Engineer: The target is the UPF0342 protein HMPREF0446_00817 from Granulicatella: MSNLYDTANQLERELRQSEEFAAVKSAFEAVQQSEEAKALFEEFRDMNAKFLQKQVNGEELTEEDSTYANDLYQKASSNEAIQTLMQAEQRLNTVMQDINRILTTSLQELYQ

The starting nanobody, numbered sequentially along its chain, is: QVQLQESGGGLVQAGGSLRLSCAASGSSISNDTVGWYRQAPGKEREFVAAITSDGITKYRDSVKGRFTISRDNAKNTVYLQMNSLKPEDTAVYYCAALNPALRFTRVYWGQGTQVTVSS

Analyst: All structures and substitution effects here are inferred from computed predictions, with nothing measured.

Engineer: What does N31L+F104Y+R106G do to the binder?

Analyst: The modelled interface deteriorates sharply, leaving no reliable pose. In the starting design, our reference, F104 in CDR3 sits among the target's F41, F44, I82, L85 and M86, and R106 rests on target Y73. N31 in CDR1 has no steady partner. Adding a hydroxyl to that hydrophobic pocket or removing the arginine side chain could each be costly, but the trial cannot separate them.

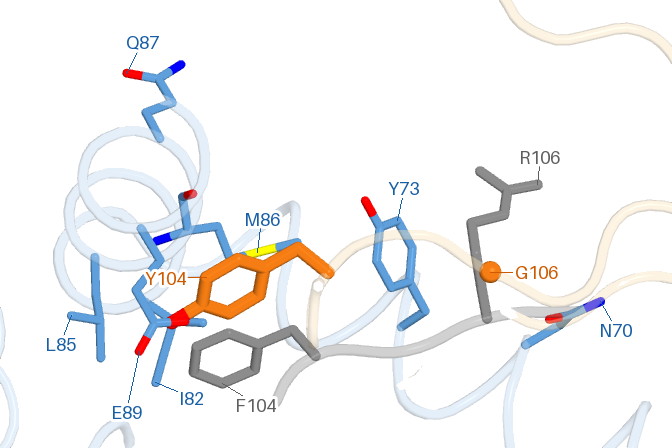
F104Y and R106G are overlaid on the reference pose, old side chains gray and new orange, with target residues including Y73, I82 and M86 in blue. Here and below, any dashes link polar atoms that lie close in one sampled model; the text follows the consensus of the predictions, so the two can differ.

Engineer: What about F104H alone?

Analyst: It causes a large deterioration. Histidine is smaller and more polar than phenylalanine, so it probably matches the pocket's aromatic and aliphatic lining poorly. This one change is enough to make the binder's placement uncertain.

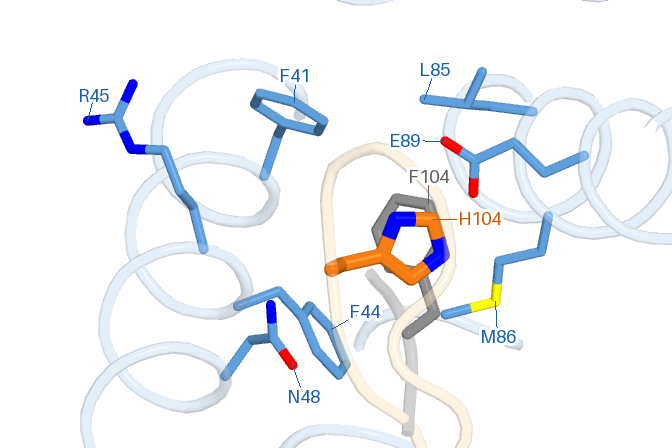
F104H is shown with target F41, F44, L85 and M86.

Engineer: How does P100K+R106I fare?

Analyst: The interface deteriorates severely, with no dependable pose. In the reference, P100 only grazes target Q55, though proline may help shape CDR3. Losing that rigidity could matter, as could replacing the arginine against target Y73 with a shorter, branched side chain.

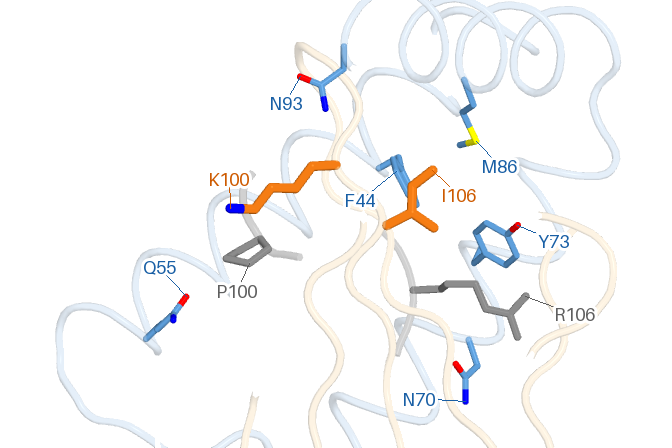
P100K and R106I appear with target Q55, N70 and Y73.

Engineer: And L98W+F104I+V107A?

Analyst: The modelled interface deteriorates greatly. These substitutions disturb CDR3 packing along its length: L98 against target F51 and L61, F104 in the pocket, and V107 against target S66. Tryptophan may crowd its site while isoleucine and alanine underfill theirs, but there is no credible pose to check.

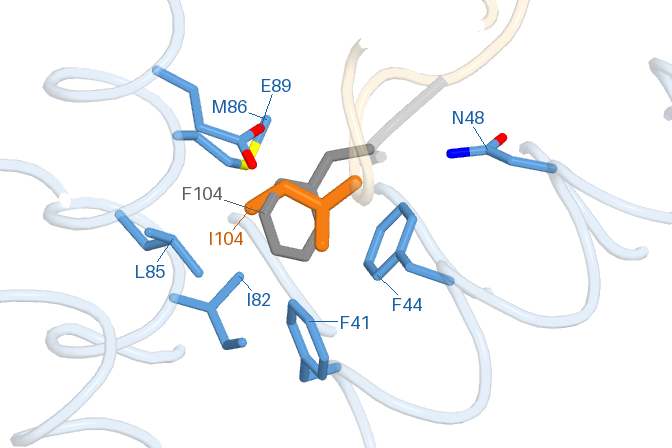
F104I is drawn with target F41, F44, I82 and L85.

Engineer: What happens with T52Y+V107S?

Analyst: A steep deterioration follows, and the binder has no settled position. T52 in CDR2 lies against target Q55 in the reference, while V107 touches target S66 and makes a backbone hydrogen bond to target N70. Serine could still form that bond, so lost nonpolar packing or the tyrosine's bulk seems a likelier cause.

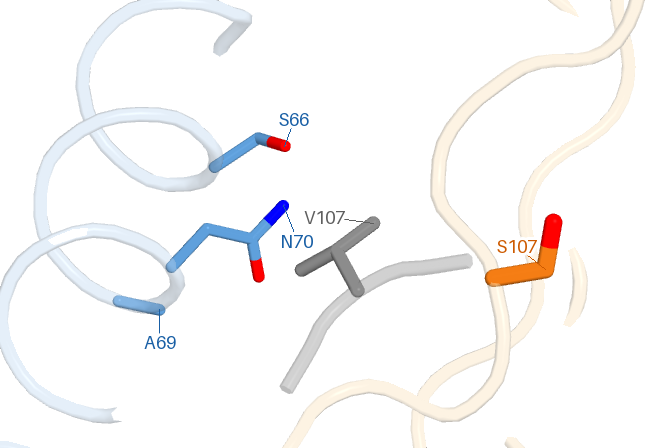
V107S is overlaid on the reference pose beside target S66, A69 and N70.

Engineer: What comes of F104W+R106V+V107S?

Analyst: The interface deteriorates heavily, and the new contacts cannot be trusted. Tryptophan keeps position 104 aromatic but may be too big for the pocket. The side chains facing target Y73 and S66 also change, so no single substitution takes the blame.

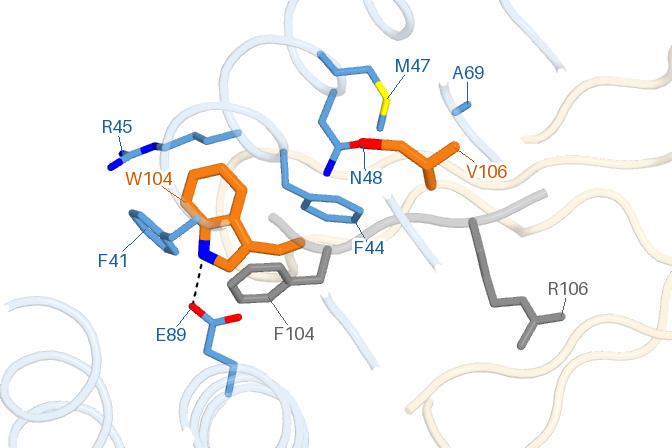
F104W and R106V are shown with target F41, F44, M47 and A69.

Engineer: And R106V by itself?

Analyst: The modelled interface deteriorates, though less drastically. Valine still meets target Y73, and binder F104 gains contact with target E89, but binder L98 loses target F51. Arginine's long, charged side chain may suit the tyrosine ring better than a short branched one.

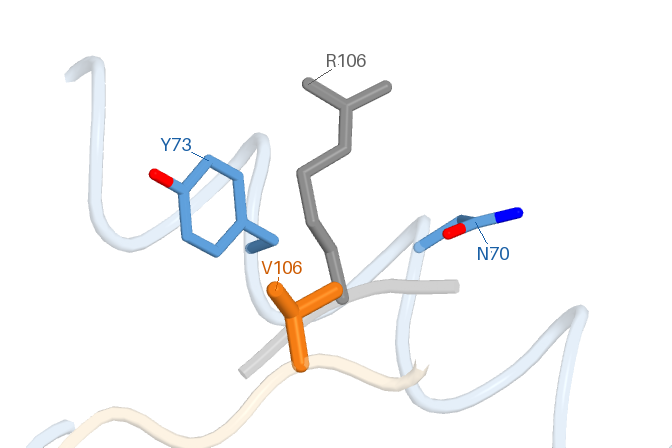
R106V appears beside target N70 and Y73.

Engineer: What does K58N do in CDR2?

Analyst: The interface is essentially unchanged, and the reference keeps lysine. K58 lies against target G58 and hydrogen bonds to its backbone, whereas asparagine hardly reaches it. That bond apparently contributes little.

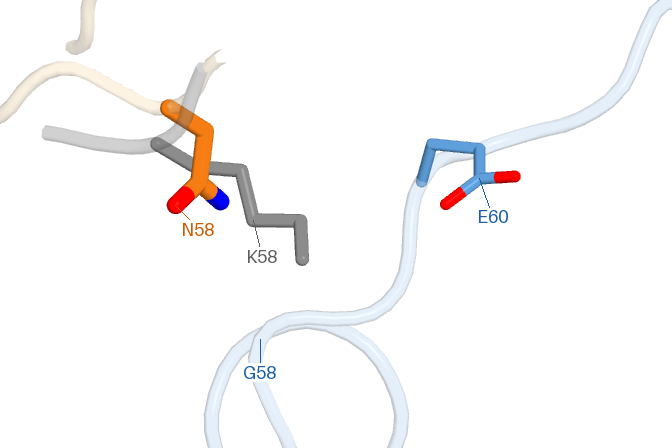
K58N is drawn with target G58 and E60.

Engineer: How about the charge reversal R103E?

Analyst: The modelled interface deteriorates. R103 leans on target F41 and forms a salt bridge with target E89. Glutamate keeps the F41 contact and a backbone bond to target N48, but pairs with target R45 instead. Despite some new contacts elsewhere, binder L98 loses target F51. A replacement salt bridge need not be an equal trade.

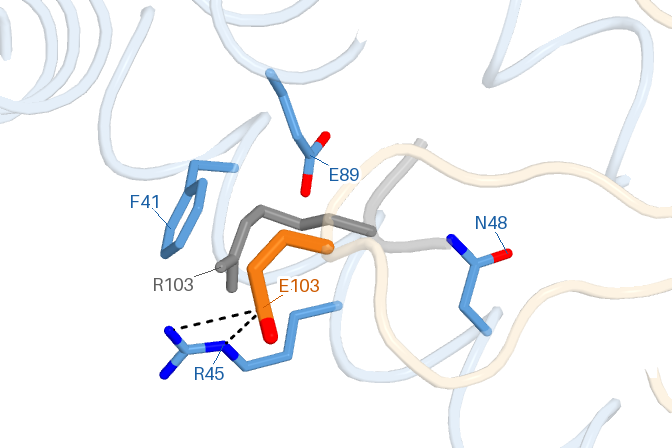
R103E is shown among target F41, R45, N48 and E89.

Engineer: What is the result of T52H+F104Y+T105V?

Analyst: It brings a deterioration, with no well-defined pose. The reference's T105 only brushes target F44, M47, N48, A69 and Y73, so it has little packing to lose. The hydroxyl added at 104 is a plausible culprit, although valine at 105 or histidine near target Q55 may contribute.

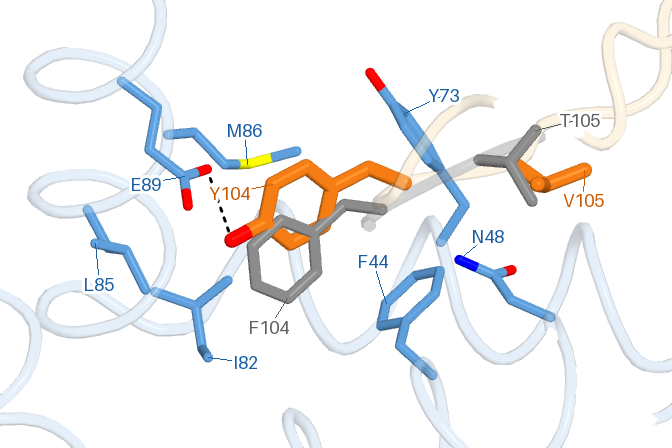
F104Y and T105V appear with target F44, N48, Y73 and M86.

Engineer: And L98Y+T105Y?

Analyst: The modelled interface improves, and this variant becomes the reference. Y98 keeps leucine's contact with target L61 but not F51, which joins the target residues lightly touched by Y105. The pose shifts, bringing binder E44 near the like-charged target E64. These contacts do not explain the gain, and neither tyrosine can be credited alone.

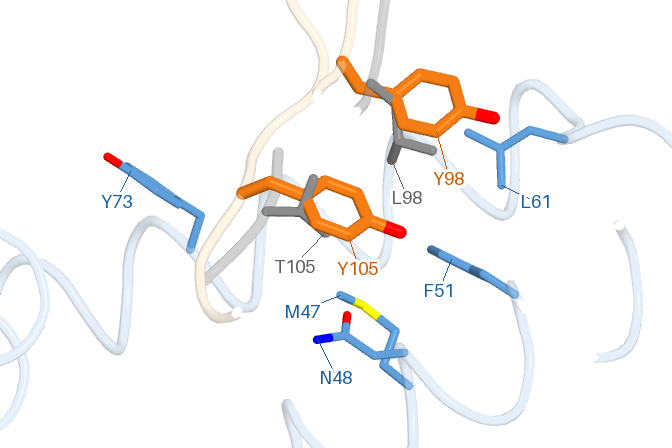
L98Y and T105Y are drawn with target M47, F51, L61 and Y73.

Engineer: From there, what does K58N+R103V+Y105L do?

Analyst: The interface improves, and all three substitutions carry forward. N58 trades a hydrogen bond to the target's G58 backbone for one to E60. V103 gives up the salt bridge but stays against target F41, and the backbones of binder 103 and 104 now bond to target E89. L105 settles against target F51, which tyrosine only skimmed. Closer seating of CDR3 may account for the gain.

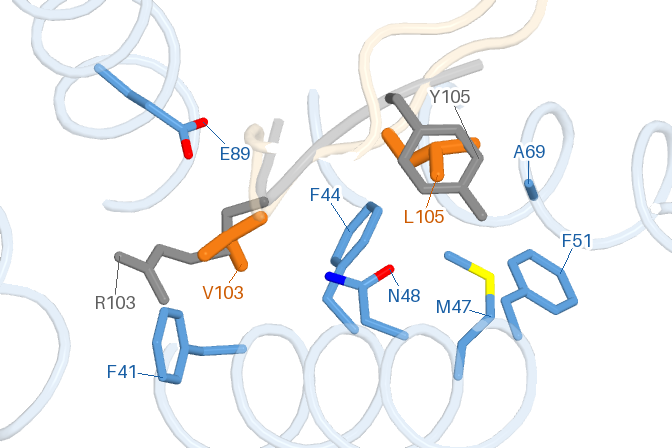
R103V and Y105L are shown with target F41, M47, F51 and E89.

Engineer: How does N31Y+L102V+F104Y compare?

Analyst: The modelled interface deteriorates. Y31 loses the contact that N31 now has with target Q97. V102 makes a backbone bond to target N48 but lacks leucine's packing against target E89 and N93. Y104 hydrogen bonds to target E89 while losing F41, I82 and L85, which suggests that the more polar ring sits less fully in the pocket.

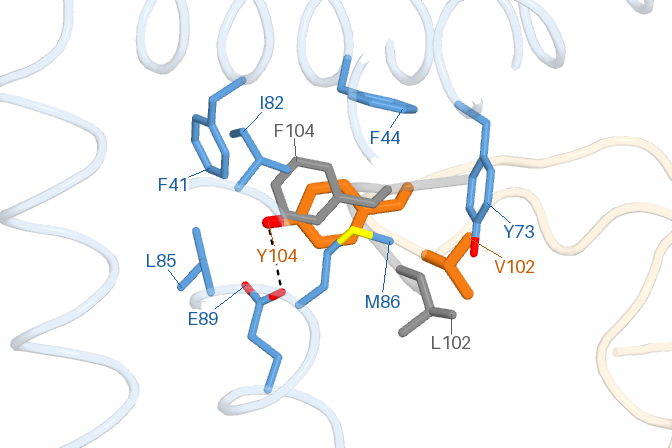
F104Y and L102V appear with target F41, F44, I82, L85 and E89.

Engineer: What about V107N?

Analyst: The deterioration is large, and the binder can no longer be placed reliably. Valine provides packing against target S66 and a backbone bond to target N70. Its branched, nonpolar side chain may hold that stretch in position in a way that polar asparagine cannot.

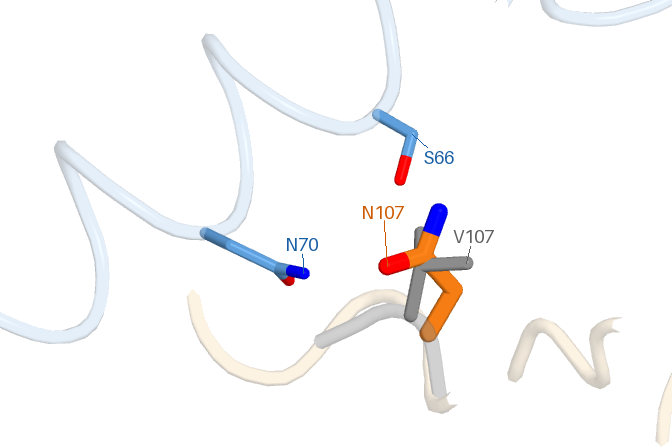
V107N is overlaid on the reference pose near target S66 and N70.

Engineer: And L102I+V103L?

Analyst: The interface deteriorates. L103 reaches beyond target F41 to F44 and R45, but I102 leaves target E89 and N93 and merely grazes N48. Binder 103 and 104 both lose their backbone bonds to target E89, and F104 loses target F41. Isoleucine's branching close to the backbone might distort the loop, though that is not isolated.

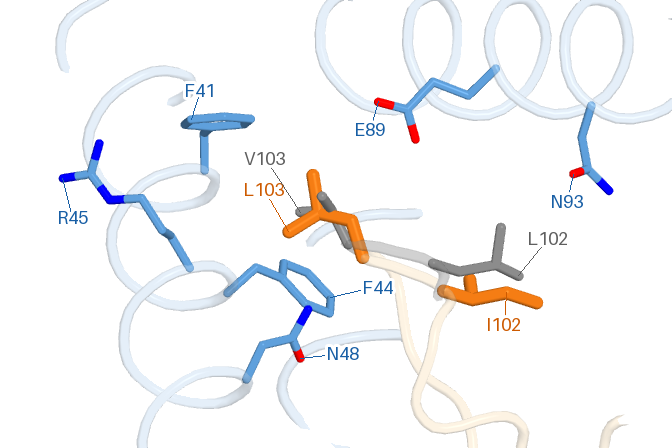
L102I and V103L are drawn with target F41, F44, R45, E89 and N93.

Engineer: What follows from Y98D+R106K?

Analyst: The modelled interface deteriorates sharply, with no convincing pose. Aspartate puts a charge where tyrosine meets the target's hydrophobic L61. Lysine keeps the positive charge near target Y73 but lacks arginine's flat guanidinium group. Either change could be responsible.

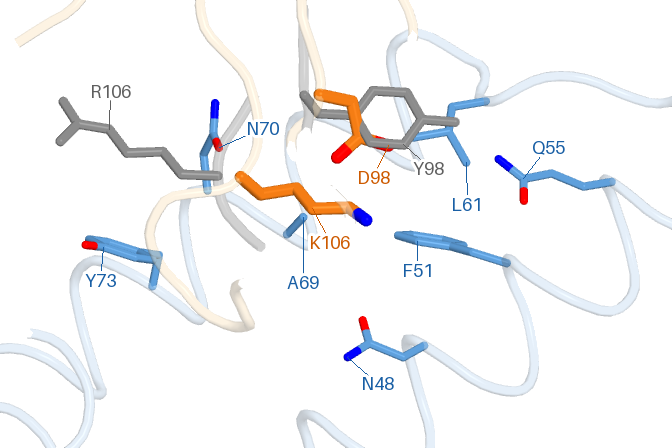
Y98D and R106K are overlaid on the reference pose with target F51, L61 and Y73.

Engineer: What if N58K restores the lysine?

Analyst: The interface holds about level, so N58 stays. Lysine exchanges the hydrogen bond to target E60 for one to the target's G58 backbone, and touches both residues. This suggests that the earlier gain from K58N+R103V+Y105L comes mainly from its CDR3 substitutions.

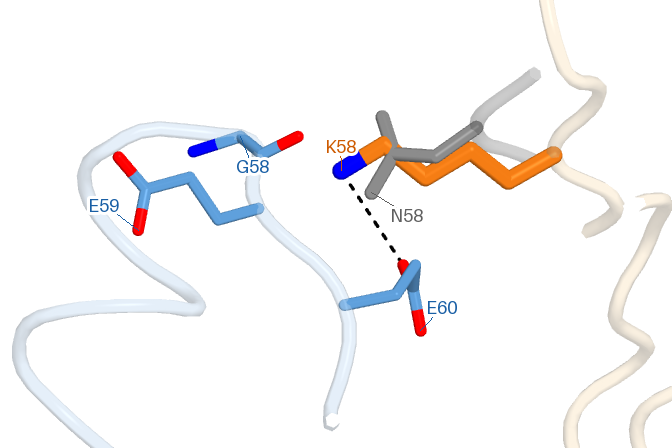
N58K is shown beside target G58, E59 and E60.

Engineer: How does V103F fare?

Analyst: The modelled interface improves, making this the reference. Phenylalanine extends valine's packing from target F41 to F44 and R45 while keeping the backbone bonds to target N48 and E89. Binder A50 loses contact with target E60, but covering more of the aromatic patch with those bonds intact probably outweighs that.

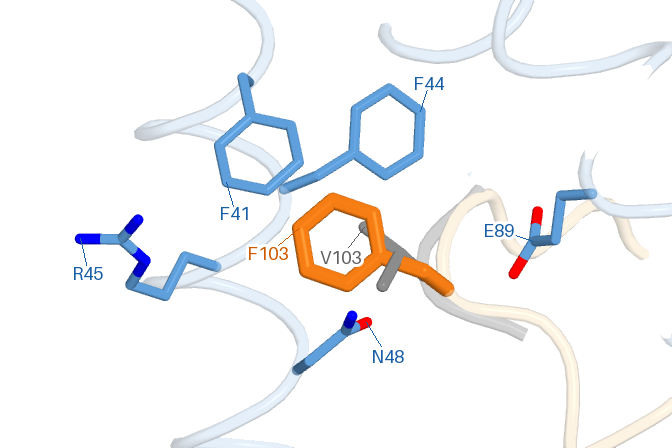
V103F appears among target F41, F44, R45, N48 and E89.

Engineer: And F104L+R106K?

Analyst: The interface deteriorates severely, and the pose becomes uncertain. In the reference, F104 fills the pocket and joins R106 against target Y73. Leucine preserves hydrophobicity and lysine preserves charge, but each removes a flat group, so shape seems to matter at one or both positions.

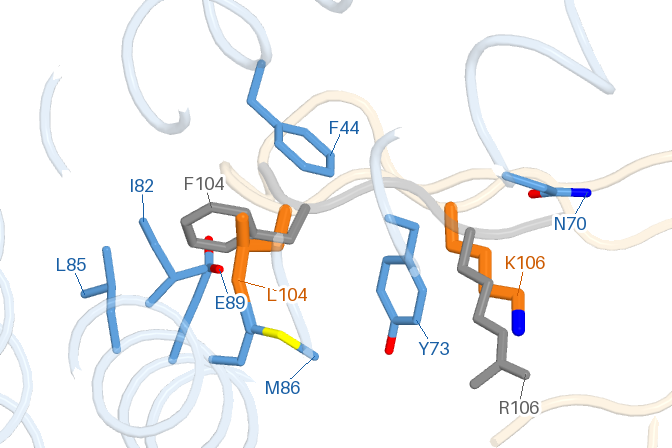
F104L and R106K are drawn with target F44, Y73, I82, L85 and M86.

Engineer: Which design is best overall?

Analyst: The one carrying K58N+L98Y+R103F+T105L relative to the start, with a greatly improved and confidently predicted interface: QVQLQESGGGLVQAGGSLRLSCAASGSSISNDTVGWYRQAPGKEREFVAAITSDGITNYRDSVKGRFTISRDNAKNTVYLQMNSLKPEDTAVYYCAAYNPALFFLRVYWGQGTQVTVSS

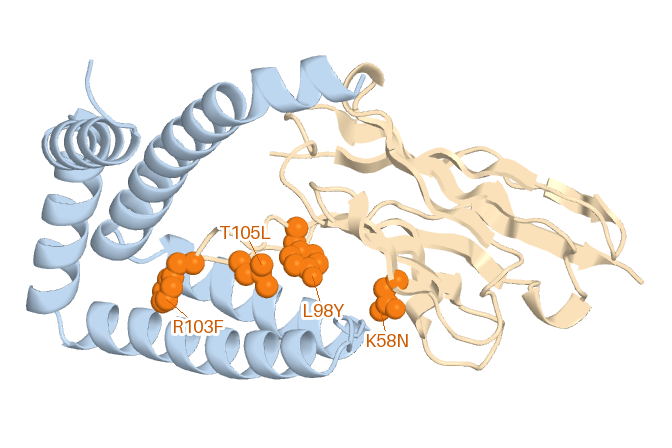
The whole complex is shown with the target pale blue, the binder pale orange and the side chains that differ from the start as orange spheres.

Engineer: What does this target want from a binder?

Analyst: The predictions favor a largely hydrophobic CDR3 laid against the target's helices. At its center is phenylalanine at 104, surrounded by target F41, F44, Y73, I82, L85 and M86. Phenylalanine is also favored at 103, covering target F41, F44 and R45. Arginine at 106 suits target Y73, and valine at 107 suits target S66. Backbone hydrogen bonds to target N48, N70 and E89 accompany this packing.

The best design also has L102 against target E89, Q90 and N93, L105 against target M47 and F51, and Y98 against target L61, though the evidence for these comes only from combined substitutions. The binder's framework adds Y37, F47, R45 and W109, which meet target L61, E60, E63 and S66 respectively and are never varied. Binder position 58 accepts lysine or asparagine.

The predictions disfavor histidine at 104, asparagine at 107, valine at 106 and glutamate at 103. Every variant that replaces F104, R106 or V107 has a poorer modelled interface, so even conservative substitutions there call for caution.